Redesigning an antibody Fv against a DUF4926 protein

The binder covers a face of the target built from several strands and their adjoining loops, where aromatic and aliphatic side chains lie among charged ones. The target is a DUF4926 domain-containing protein from Verrucomicrobiota, possibly just one domain of it, and the binder is an antibody Fv. Every structure here is computed, and every effect comes from a model's assessment of the interface rather than from a measurement.

Target sequence: MIEDLACVRLKRSIAPYPIPVGTTGAVVMVYDADPPGYEVEFFDNEGQTIQDPQTRQFTFTLMEEDLEVIP

Starting binder: VH: EVQLQESGPSLVKPSQTLSLTCSVTGDSITSGNWNWIRKFPGNKLEYMGYIHDLGFTKYNPSLKSRISITRDTSKNQYYLQLNSVTTEDTATYYCARSLNPFMVDYWGQGTTLTVSS VL: DVLMTQTPLSLPVSLGDQASISCRSSQSLNRGRRLDSLEWYLQKPGQSPKLLIYKASNRESGVPDRFSGSGSGTDFTLKISRVEAEDLGVYYCFQALHNPQTFGAGTKLELK

Computed backbone of the complex, before any changes:
């Protein structure tokens, strides 16, 4: 289980999310489910929050297996 | 373009279960987050919880023992259930859409529910 | 719970005045660089709340540019450069970064 505020990296591409594999981010919310879901804010190379231009979302829903925790 | 409409009883007795329906048109409830928010007498707003487009839920911890938010994607509806109500649950209840857990961009008209003997 | 303190609670104005509303959170709403999770809502009499500002300073579509949001961390401000009659109502700040999500108590913008 990944903790809230954890720094993470995307391990695999998740369609239709516009987030490249290896992009770093932070967990901003943990969903109360089994297994838990995670809401993640990702940062581009400029350090800016990545926003999906189609949906306007600033955060992306992912599962534990999609994420690598970064120390 | 997204429209939300609350429906349900206007009066519930203490200790009973409050049940409300939100009917959504103009978008599918499998897209976005679907919230319940209430406004108490005196204009205080309280965030109650939501159901995610993938079916995850998140509840206000003060309500977690009493609240359930569910959906029926075939009817494009989602629901609030609040158990063991008291007069302190008297409020105007809003259903609302958000794009993330943030940005509540479409609100229903609100439905006033009174808890009284 | 994160306490959202709005000041003032009542703001009497004349049309054309500049108005300024403060919101202070008991915990930082900044998580790293850009997610200042602070929003402003307006509820006009007889209507549902309407999103005005998200991420502290971004205007929602259709919101006039006389509305501006600023601040970061724990201290945030909403300004209205020239108040119009359609701006009257109750303004709420809102945070959704910390569970539970919380609103401020509201600021009633009303005519003198």
């Amino acid at each position: 289980m990944i903790e809230d505020l954890a720094c993470v990296r995307l391990k695999r591409s998740i369609a239709p999310y516009p987030i490249p594999v290896g992009t770093t981010g932070a967990v901003v919310m943990v969903y109360d489910a089994d297994p838990p879901g995670y809401e993640v804010e990702f940062f581009d190379n400029e350090g800016q929050t990545i926003q999906d231009p189609q949906t306007r979302q600033f955060t992306f829903t992912l599962m534990e297996e999609d994420l690598e925790v970064i120390p | 373009e997204v429209q939300l409409q609350e429906s349900g009883p206007s009066l519930v007795k203490p200790s009973q279960t409050l049940s409300l329906t939100c009917s959504v048109t103009g978008d599918s409830i499998t897209s976005g987050n679907w919230n319940w928010i209430r406004k108490f007498p005196g204009n205080k707003l309280e965030y109650m919880g939501y159901i995610h487009d993938l079916g995850f839920t998140k509840y206000n911890p003060s309500l977690k023992s009493r609240i359930s938010i569910t959906r029926d994607t075939s009817k494009n509806q989602y629901y609030l259930q609040l158990n063991s109500v008291t007069t302190e649950d008297t409020a105007t209840y809003y259903c609302a859409r958000s794009l993330n857990p943030f940005m509540v961009d479409y609100w229903g008209q609100g439905t006033t529910l009174t808890v009284s003997s | 719970d994160v306490l959202m303190t709005q000041t003032p609670l009542s703001l009497p104005v004349s049309l054309g005045d500049q108005a300024s509303i403060s919101c202070r959170s008991s915990q930082s709403l900044n998580r790293g660089r850009r997610l200042d999770s602070l929003e402003w809502y307006l509820q006009k009499p007889g209507q549902s709340p309407k999103l005005l500002i998200y991420k502290a300073s971004n205007r929602e579509s259709g919101v006039p540019d006389r509305f501006s949001g600023s601040g970061s961390g724990t201290d945030f401000t909403l300004k209205i450069s020239r108040v119009e009659a359609e701006d009257l109502g109750v303004y709420y700040c809102f945070q959704a970064l910390h569970n539970p999500q919380t609103f401020g108590a509201g600021t009633k913008l009303e005519l003198k």

Numbering is sequential along each chain, with no antibody scheme applied. Binder residues are always marked heavy or light; all others belong to the target. Each mutant is made from the best design so far, called the parent, and compared with it.

If heavy Leu54 to Val and heavy Phe102 to Ile are introduced, binding is predicted to stay about the same. The shorter valine loses the leucine's packing on target Thr61. The isoleucine rests against Phe58, whereas the phenylalanine only grazed Thr59. The loss and gain may cancel, and the parent stays.

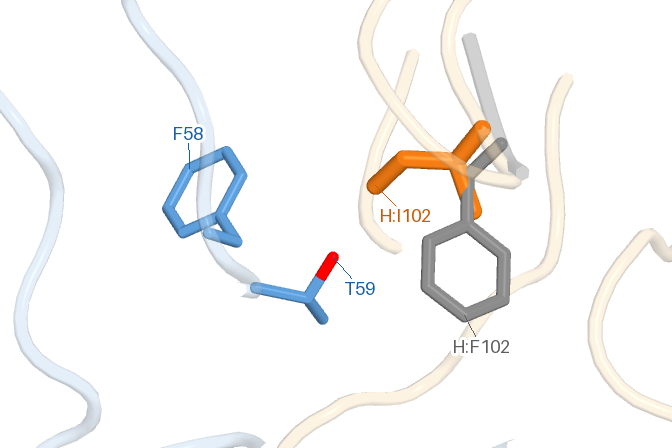
Heavy Phe102 to Ile near target Phe58 and Thr59, with the old side chain gray, the new one orange and target residues blue. Only one of the repeated predictions is pictured each time, with dashes for its possible hydrogen bonds; some don't hold up in repeat predictions, and the text doesn't count them.

The binder with heavy His52 to Ser, light Arg33 to Asn and light Arg34 to Ser is expected to bind about as avidly as the parent. In CDR-H2, the small serine gives up the histidine's hydrogen bond to Thr61 and most of its contact with Tyr31. In CDR-L1, both arginines were marginal contacts, and the new asparagine settles against Phe43, perhaps compensating. Nothing is carried forward.

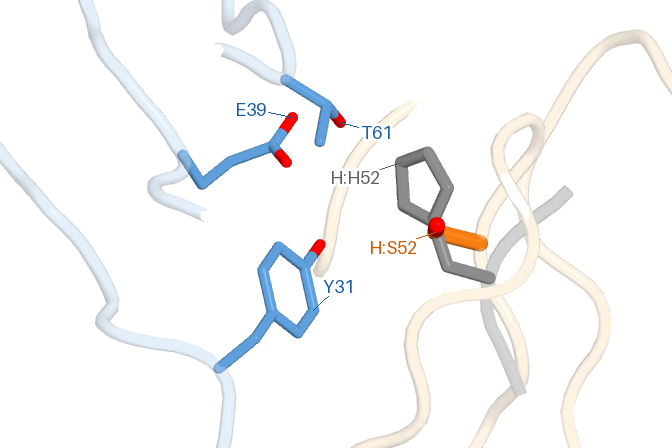
Heavy His52 to Ser beside target Tyr31, Glu39 and Thr61.

With heavy Pro101 to Gly, heavy Asp105 to Thr and light Leu97 to Phe, the modelled interaction is essentially unaffected. Glycine surrenders the proline's packing on Met29 and Glu39, but neighbouring heavy Asn100 gains hydrogen bonds to Glu39 and the Thr59 backbone. The phenylalanine packs against Val28, while heavy position 105 still only brushes Arg56. The parent is unchanged.

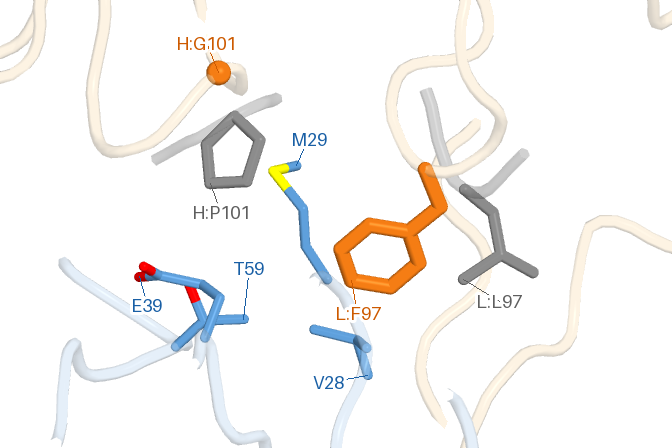
Light Leu97 to Phe and heavy Pro101 to Gly, with target Val28, Met29, Glu39 and Thr59.

If heavy Leu54 to Asp and light Tyr54 to Met are introduced, predicted binding weakens greatly, and the mutant is dropped. The model cannot place it reliably, so only the old contacts are available: the leucine on Thr61 and the framework tyrosine on Phe58. Valine was tolerated at heavy 54, which suggests trouble from the new charge, the lost aromatic ring, or both.

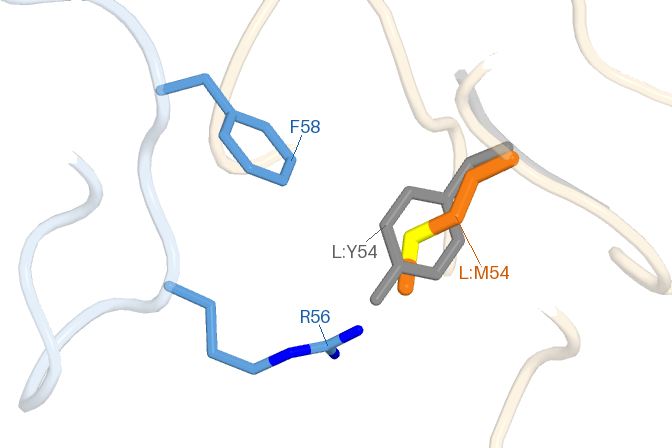
Light Tyr54 to Met, laid onto the parent's pose, near target Arg56 and Phe58.

The binder with heavy Phe56 to Val, light Arg34 to Lys, light Leu35 to Pro and light Tyr54 to Glu is expected to bind far less avidly than the parent, which stays. Again no dependable complex emerges. The phenylalanine spanned Tyr31, Ala33, Gly37 and Thr61, the leucine lay on Val28 and Glu41, and the tyrosine met Phe58. So much packing is at stake that no single replacement can be blamed.

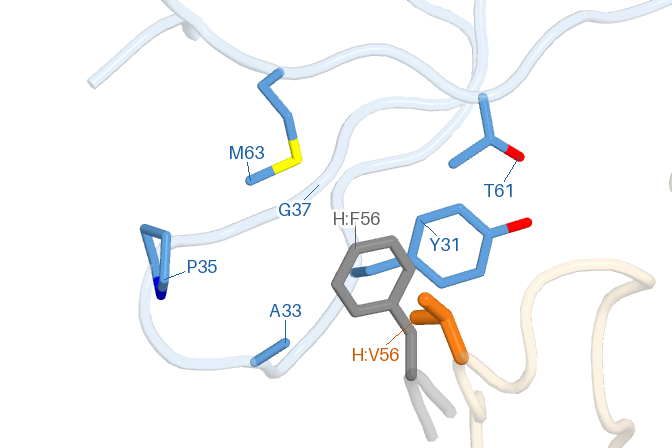
Heavy Phe56 to Val among target Tyr31, Ala33, Gly37 and Thr61.

Under heavy Tyr50 to Gln and heavy Lys58 to Tyr, the predicted interaction is favoured, and this mutant becomes the parent. The glutamine retains little of the old tyrosine's contact with Met29 and Tyr31. The new tyrosine takes over the lysine's place on Met29, and aromatic rings generally suit methionine well. Heavy Asn33 also gains a hydrogen bond to Tyr31, and heavy Asn100 bonds to the backbone of Arg56 and Thr59, so the benefit may be partly indirect.

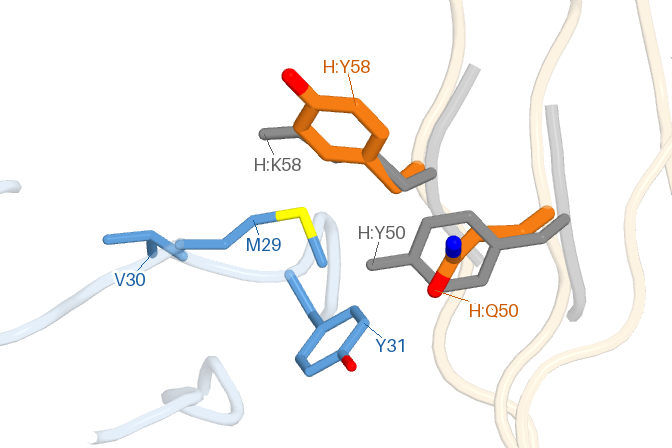
Heavy Tyr50 to Gln and heavy Lys58 to Tyr beside target Met29 and Tyr31.

If heavy Gln50 to Tyr, heavy Pro101 to Ile and light Arg33 to Lys are introduced, binding is predicted to weaken, so none is kept. The restored tyrosine packs against Tyr31 and hydrogen-bonds to it, while heavy Asn33 loses its own bond there. The isoleucine only skims the Met29 and Glu39 surface where proline sat. The lysine keeps contact with Phe43 but loses a bond to Thr24. These contacts do not single out a cause.

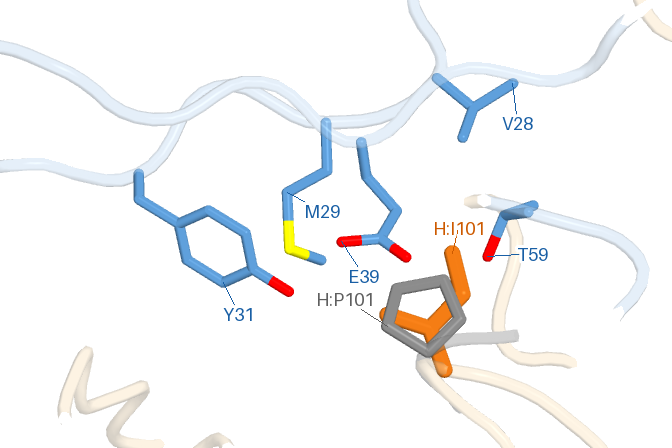
Heavy Pro101 to Ile with target Val28, Met29, Glu39 and Thr59.

The binder with heavy Gly32 to Asn, heavy His52 to Asn and heavy Phe102 to Tyr is expected to bind more avidly, and it becomes the parent. Heavy Asn52 hydrogen-bonds to both Tyr31 and Thr61, where histidine bonded only to Thr61. Heavy Tyr102 trades packing on Met29 for a hydrogen bond to the Val28 backbone, and heavy Asn32 just reaches Thr55 and Gln57. Well-placed polar groups plausibly account for the gain.

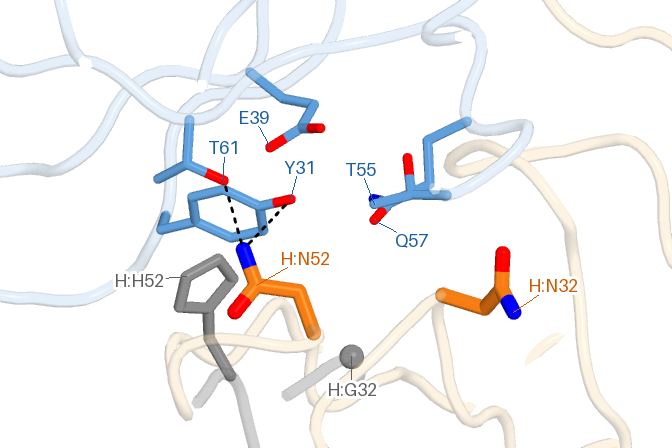
Heavy His52 to Asn and heavy Gly32 to Asn, with target Tyr31, Thr55, Gln57 and Thr61.

With light Arg33 to Asp and light Arg34 to Gly, the modelled interaction is disfavoured, and the parent stays. The aspartate still touches Phe43 but loses the bond to Thr24 and brings negative charge close to Glu41. Glycine removes a salt bridge to Glu41 along with packing on Ala26 and Val28. Repulsion from this acidic spot is a likely contributor.

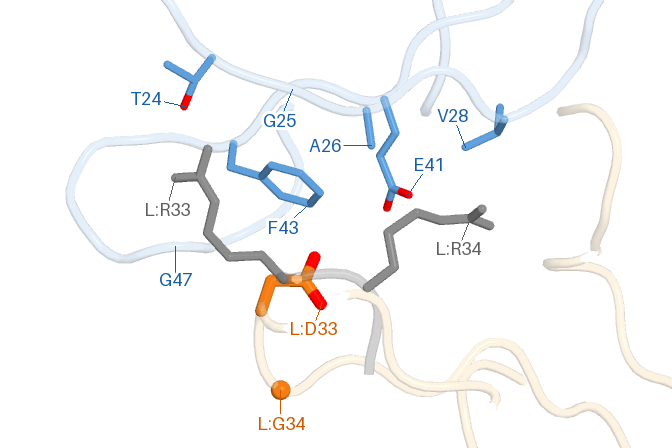
Light Arg33 to Asp and light Arg34 to Gly near target Thr24, Val28, Glu41 and Phe43.

If heavy Asn52 to Tyr, heavy Thr57 to Ile and heavy Met103 to Phe are introduced, predicted binding falls sharply, and all are discarded. The model finds no convincing arrangement. In the parent, the asparagine links Tyr31 and Thr61, the threonine's backbone bonds to that of Asp32, and the methionine lies on Phe58. Each replacement is bulkier, so crowding is possible, though unconfirmed.

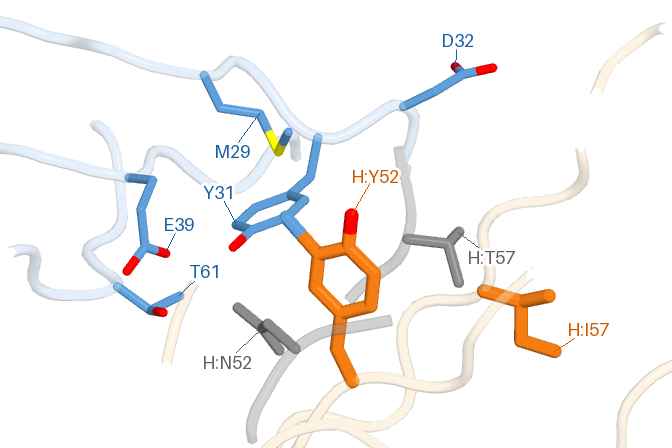
Heavy Asn52 to Tyr and heavy Thr57 to Ile near target Tyr31, Asp32 and Thr61.

The binder with heavy Asn32 to Asp, heavy Phe56 to Leu, heavy Pro101 to His and light Arg33 to Asp is expected to bind less avidly than the parent and is set aside. Leucine holds only Tyr31 from the broad patch that phenylalanine covered. Histidine keeps Val28 and Met29 but lets go of Glu39 and Thr59. Heavy position 32 remains peripheral, while light Asp33 again sits near the like charge of Glu41. Lost packing and repulsion may both matter.

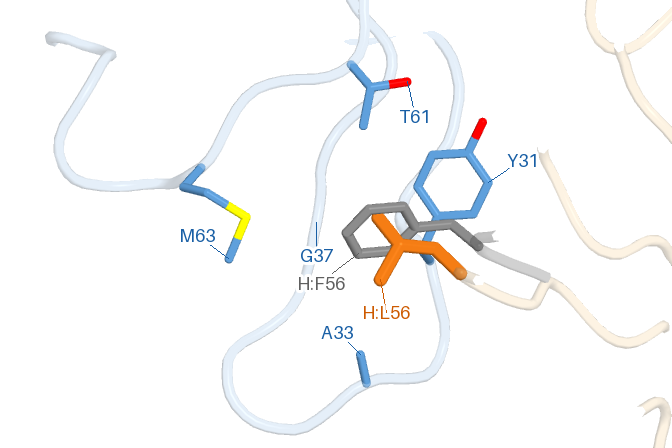
Heavy Phe56 to Leu with target Tyr31, Ala33, Gly37, Thr61 and Met63.

Under heavy Asp53 to Asn, heavy Phe56 to Val and light Asn99 to Tyr, the predicted interaction is strongly disfavoured, leaving the parent in place. The mutant's position is too uncertain to read contacts from. The aspartate only grazed Gln57 and Thr61, but light Asn99 bonded to Asp4 and the Val28 backbone. Every mutant that shrinks heavy Phe56 has fared worse, which suggests its ring matters, although it never changes alone.

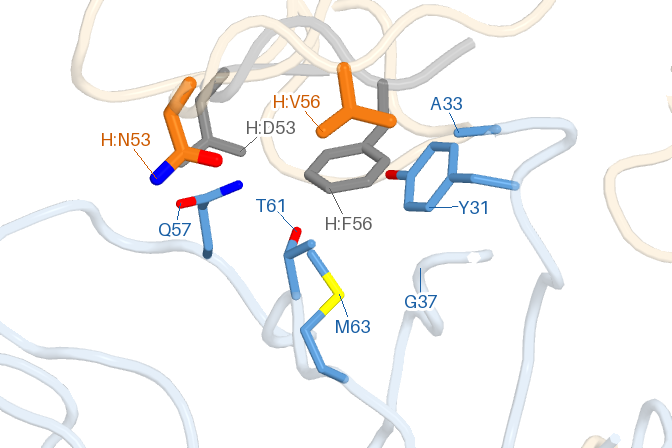
Heavy Phe56 to Val and heavy Asp53 to Asn near target Tyr31, Gln57, Thr61 and Met63.

If heavy Asn100 to Gly and heavy Pro101 to Ile are introduced, binding is predicted to improve, and this pair enters the parent. Glycine gives up most of the asparagine's contact with Phe58 and Thr59. Isoleucine packs on Val28, Met29 and Thr59, and its backbone hydrogen-bonds to Thr59; unlike proline, it has an amide hydrogen to offer. Heavy Asn32 now bonds to Thr55 and Gln57. The same isoleucine fitted loosely earlier, so a flexible neighbour may help CDR-H3 seat it.

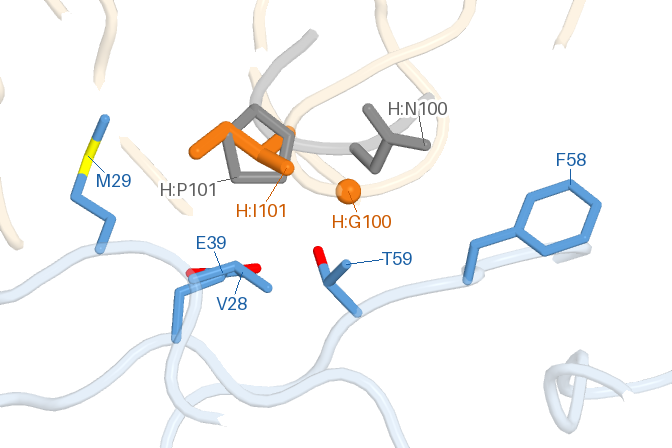
Heavy Pro101 to Ile and heavy Asn100 to Gly with target Val28, Met29, Phe58 and Thr59.

The binder with heavy Asn32 to Ser and heavy Gly100 to Arg is expected to bind less avidly, so the parent stays. The arginine forms a salt bridge with Glu39, bonds to Thr61 and leans on Gln57. However, the binder shifts, heavy Asn52 loses its bonds to Glu39 and Thr61, and the serine makes none of the asparagine's contacts with Thr55 and Gln57. A new salt bridge apparently does not repay the disruption.

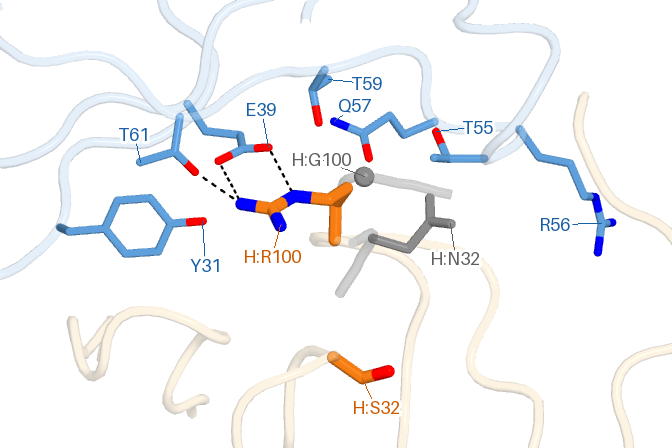
Heavy Gly100 to Arg and heavy Asn32 to Ser near target Glu39, Thr55, Gln57 and Thr61.

With heavy Gln50 to Tyr, light Asn30 to Val and light Arg34 to Val, the modelled interaction is favoured, giving a new parent. Tyrosine turns a glancing contact with Tyr31 into packing and a hydrogen bond. Light Val34 rests against Glu41 in place of the arginine's salt bridge, so that bridge is dispensable here. Light position 30 makes no lasting contact either way. Heavy Tyr50 also appeared in a poorer mutant, so its value may depend on its surroundings.

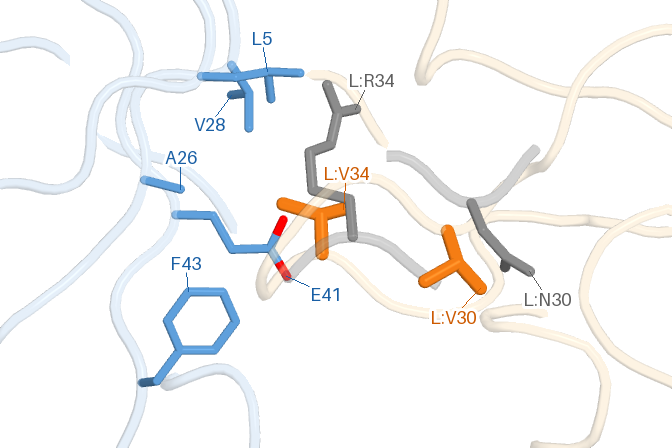
Light Arg34 to Val and light Asn30 to Val near target Leu5, Val28 and Glu41.

If heavy Met103 to Asn, light Arg33 to Lys, light Leu35 to Lys and light Leu97 to Ser are introduced, binding is predicted to improve, and all are carried forward. The asparagine stays on Phe58, which heavy Leu99 now also packs against. Light Lys33 exchanges a bond to Thr24 for contact with Cys7, keeping Phe43. Light Lys35 merely brushes Gly47 and Gln48, and light Ser97 stays clear of the target. These small changes do not readily explain the gain.

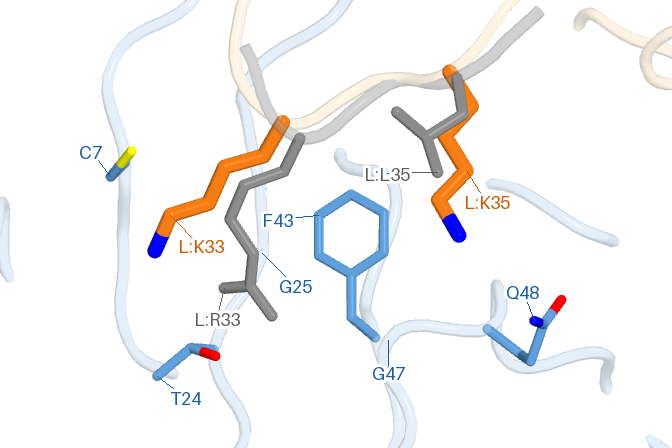
Light Arg33 to Lys and light Leu35 to Lys with target Cys7, Thr24, Phe43 and Gln48.

The binder with heavy Ser31 to Arg, heavy Asn52 to Ser and heavy Leu99 to Val is expected to bind far less avidly than the parent and is not kept. Arginine loses the contact with Thr55, and the new serine loses the asparagine's hydrogen bonds to Tyr31, Glu39 and Thr61. Valine gives up both packing and a backbone bond with Phe58. Heavy Asn32 also releases Thr55 and Gln57. Serine was tolerated at heavy 52 early on, so the damage probably reflects the combined loss of a network that has since developed.

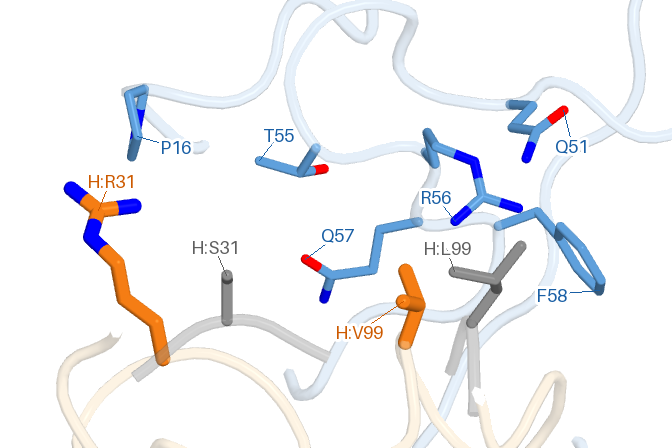
Heavy Leu99 to Val and heavy Ser31 to Arg near target Thr55, Arg56, Gln57 and Phe58.

The best design is therefore the parent formed by heavy Met103 to Asn and its light-chain companions. It is predicted to bind far better than the starting binder, with a confidently modelled interface.

Final binder: VH: EVQLQESGPSLVKPSQTLSLTCSVTGDSITSNNWNWIRKFPGNKLEYMGYINDLGFTYYNPSLKSRISITRDTSKNQYYLQLNSVTTEDTATYYCARSLGIYNVDYWGQGTTLTVSS VL: DVLMTQTPLSLPVSLGDQASISCRSSQSLVRGKVKDSLEWYLQKPGQSPKLLIYKASNRESGVPDRFSGSGSGTDFTLKISRVEAEDLGVYYCFQASHNPQTFGAGTKLELK

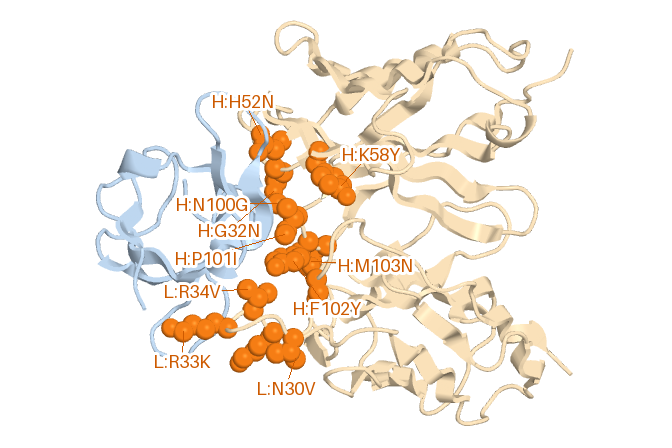
The final complex, with the target pale blue, the binder pale orange and side chains that differ from the start as orange spheres.

On this target, the predictions favour aromatic cover over the exposed strands: heavy Phe56 across the patch from Tyr31 to Met63, heavy Tyr58 on Met29 and, in the final setting, heavy Tyr50 on Tyr31. Target Phe58 is best met by light Tyr54 and heavy Leu99. In CDR-H3, heavy Gly100 followed by Ile101 allows packing on Val28 and Thr59, with heavy Tyr102 bonding to Glu41.

They also favour compact polar side chains, with heavy Asn52 joining Tyr31, Glu39 and Thr61, heavy Asp53 bonding to Tyr17, Gln57 and Thr61, and heavy Asn32 holding Thr55 and Gln57. Complementary charges complete the interface: light Arg31 with Asp4, light Lys55 with Glu41, and heavy Asp105 and light Glu60 with Arg56. The changes to avoid, inferred from combined replacements, are shrinking heavy Phe56, removing the ring of light Tyr54, putting an acid at light 33 near Glu41, and adding bulk at heavy 52 or 100.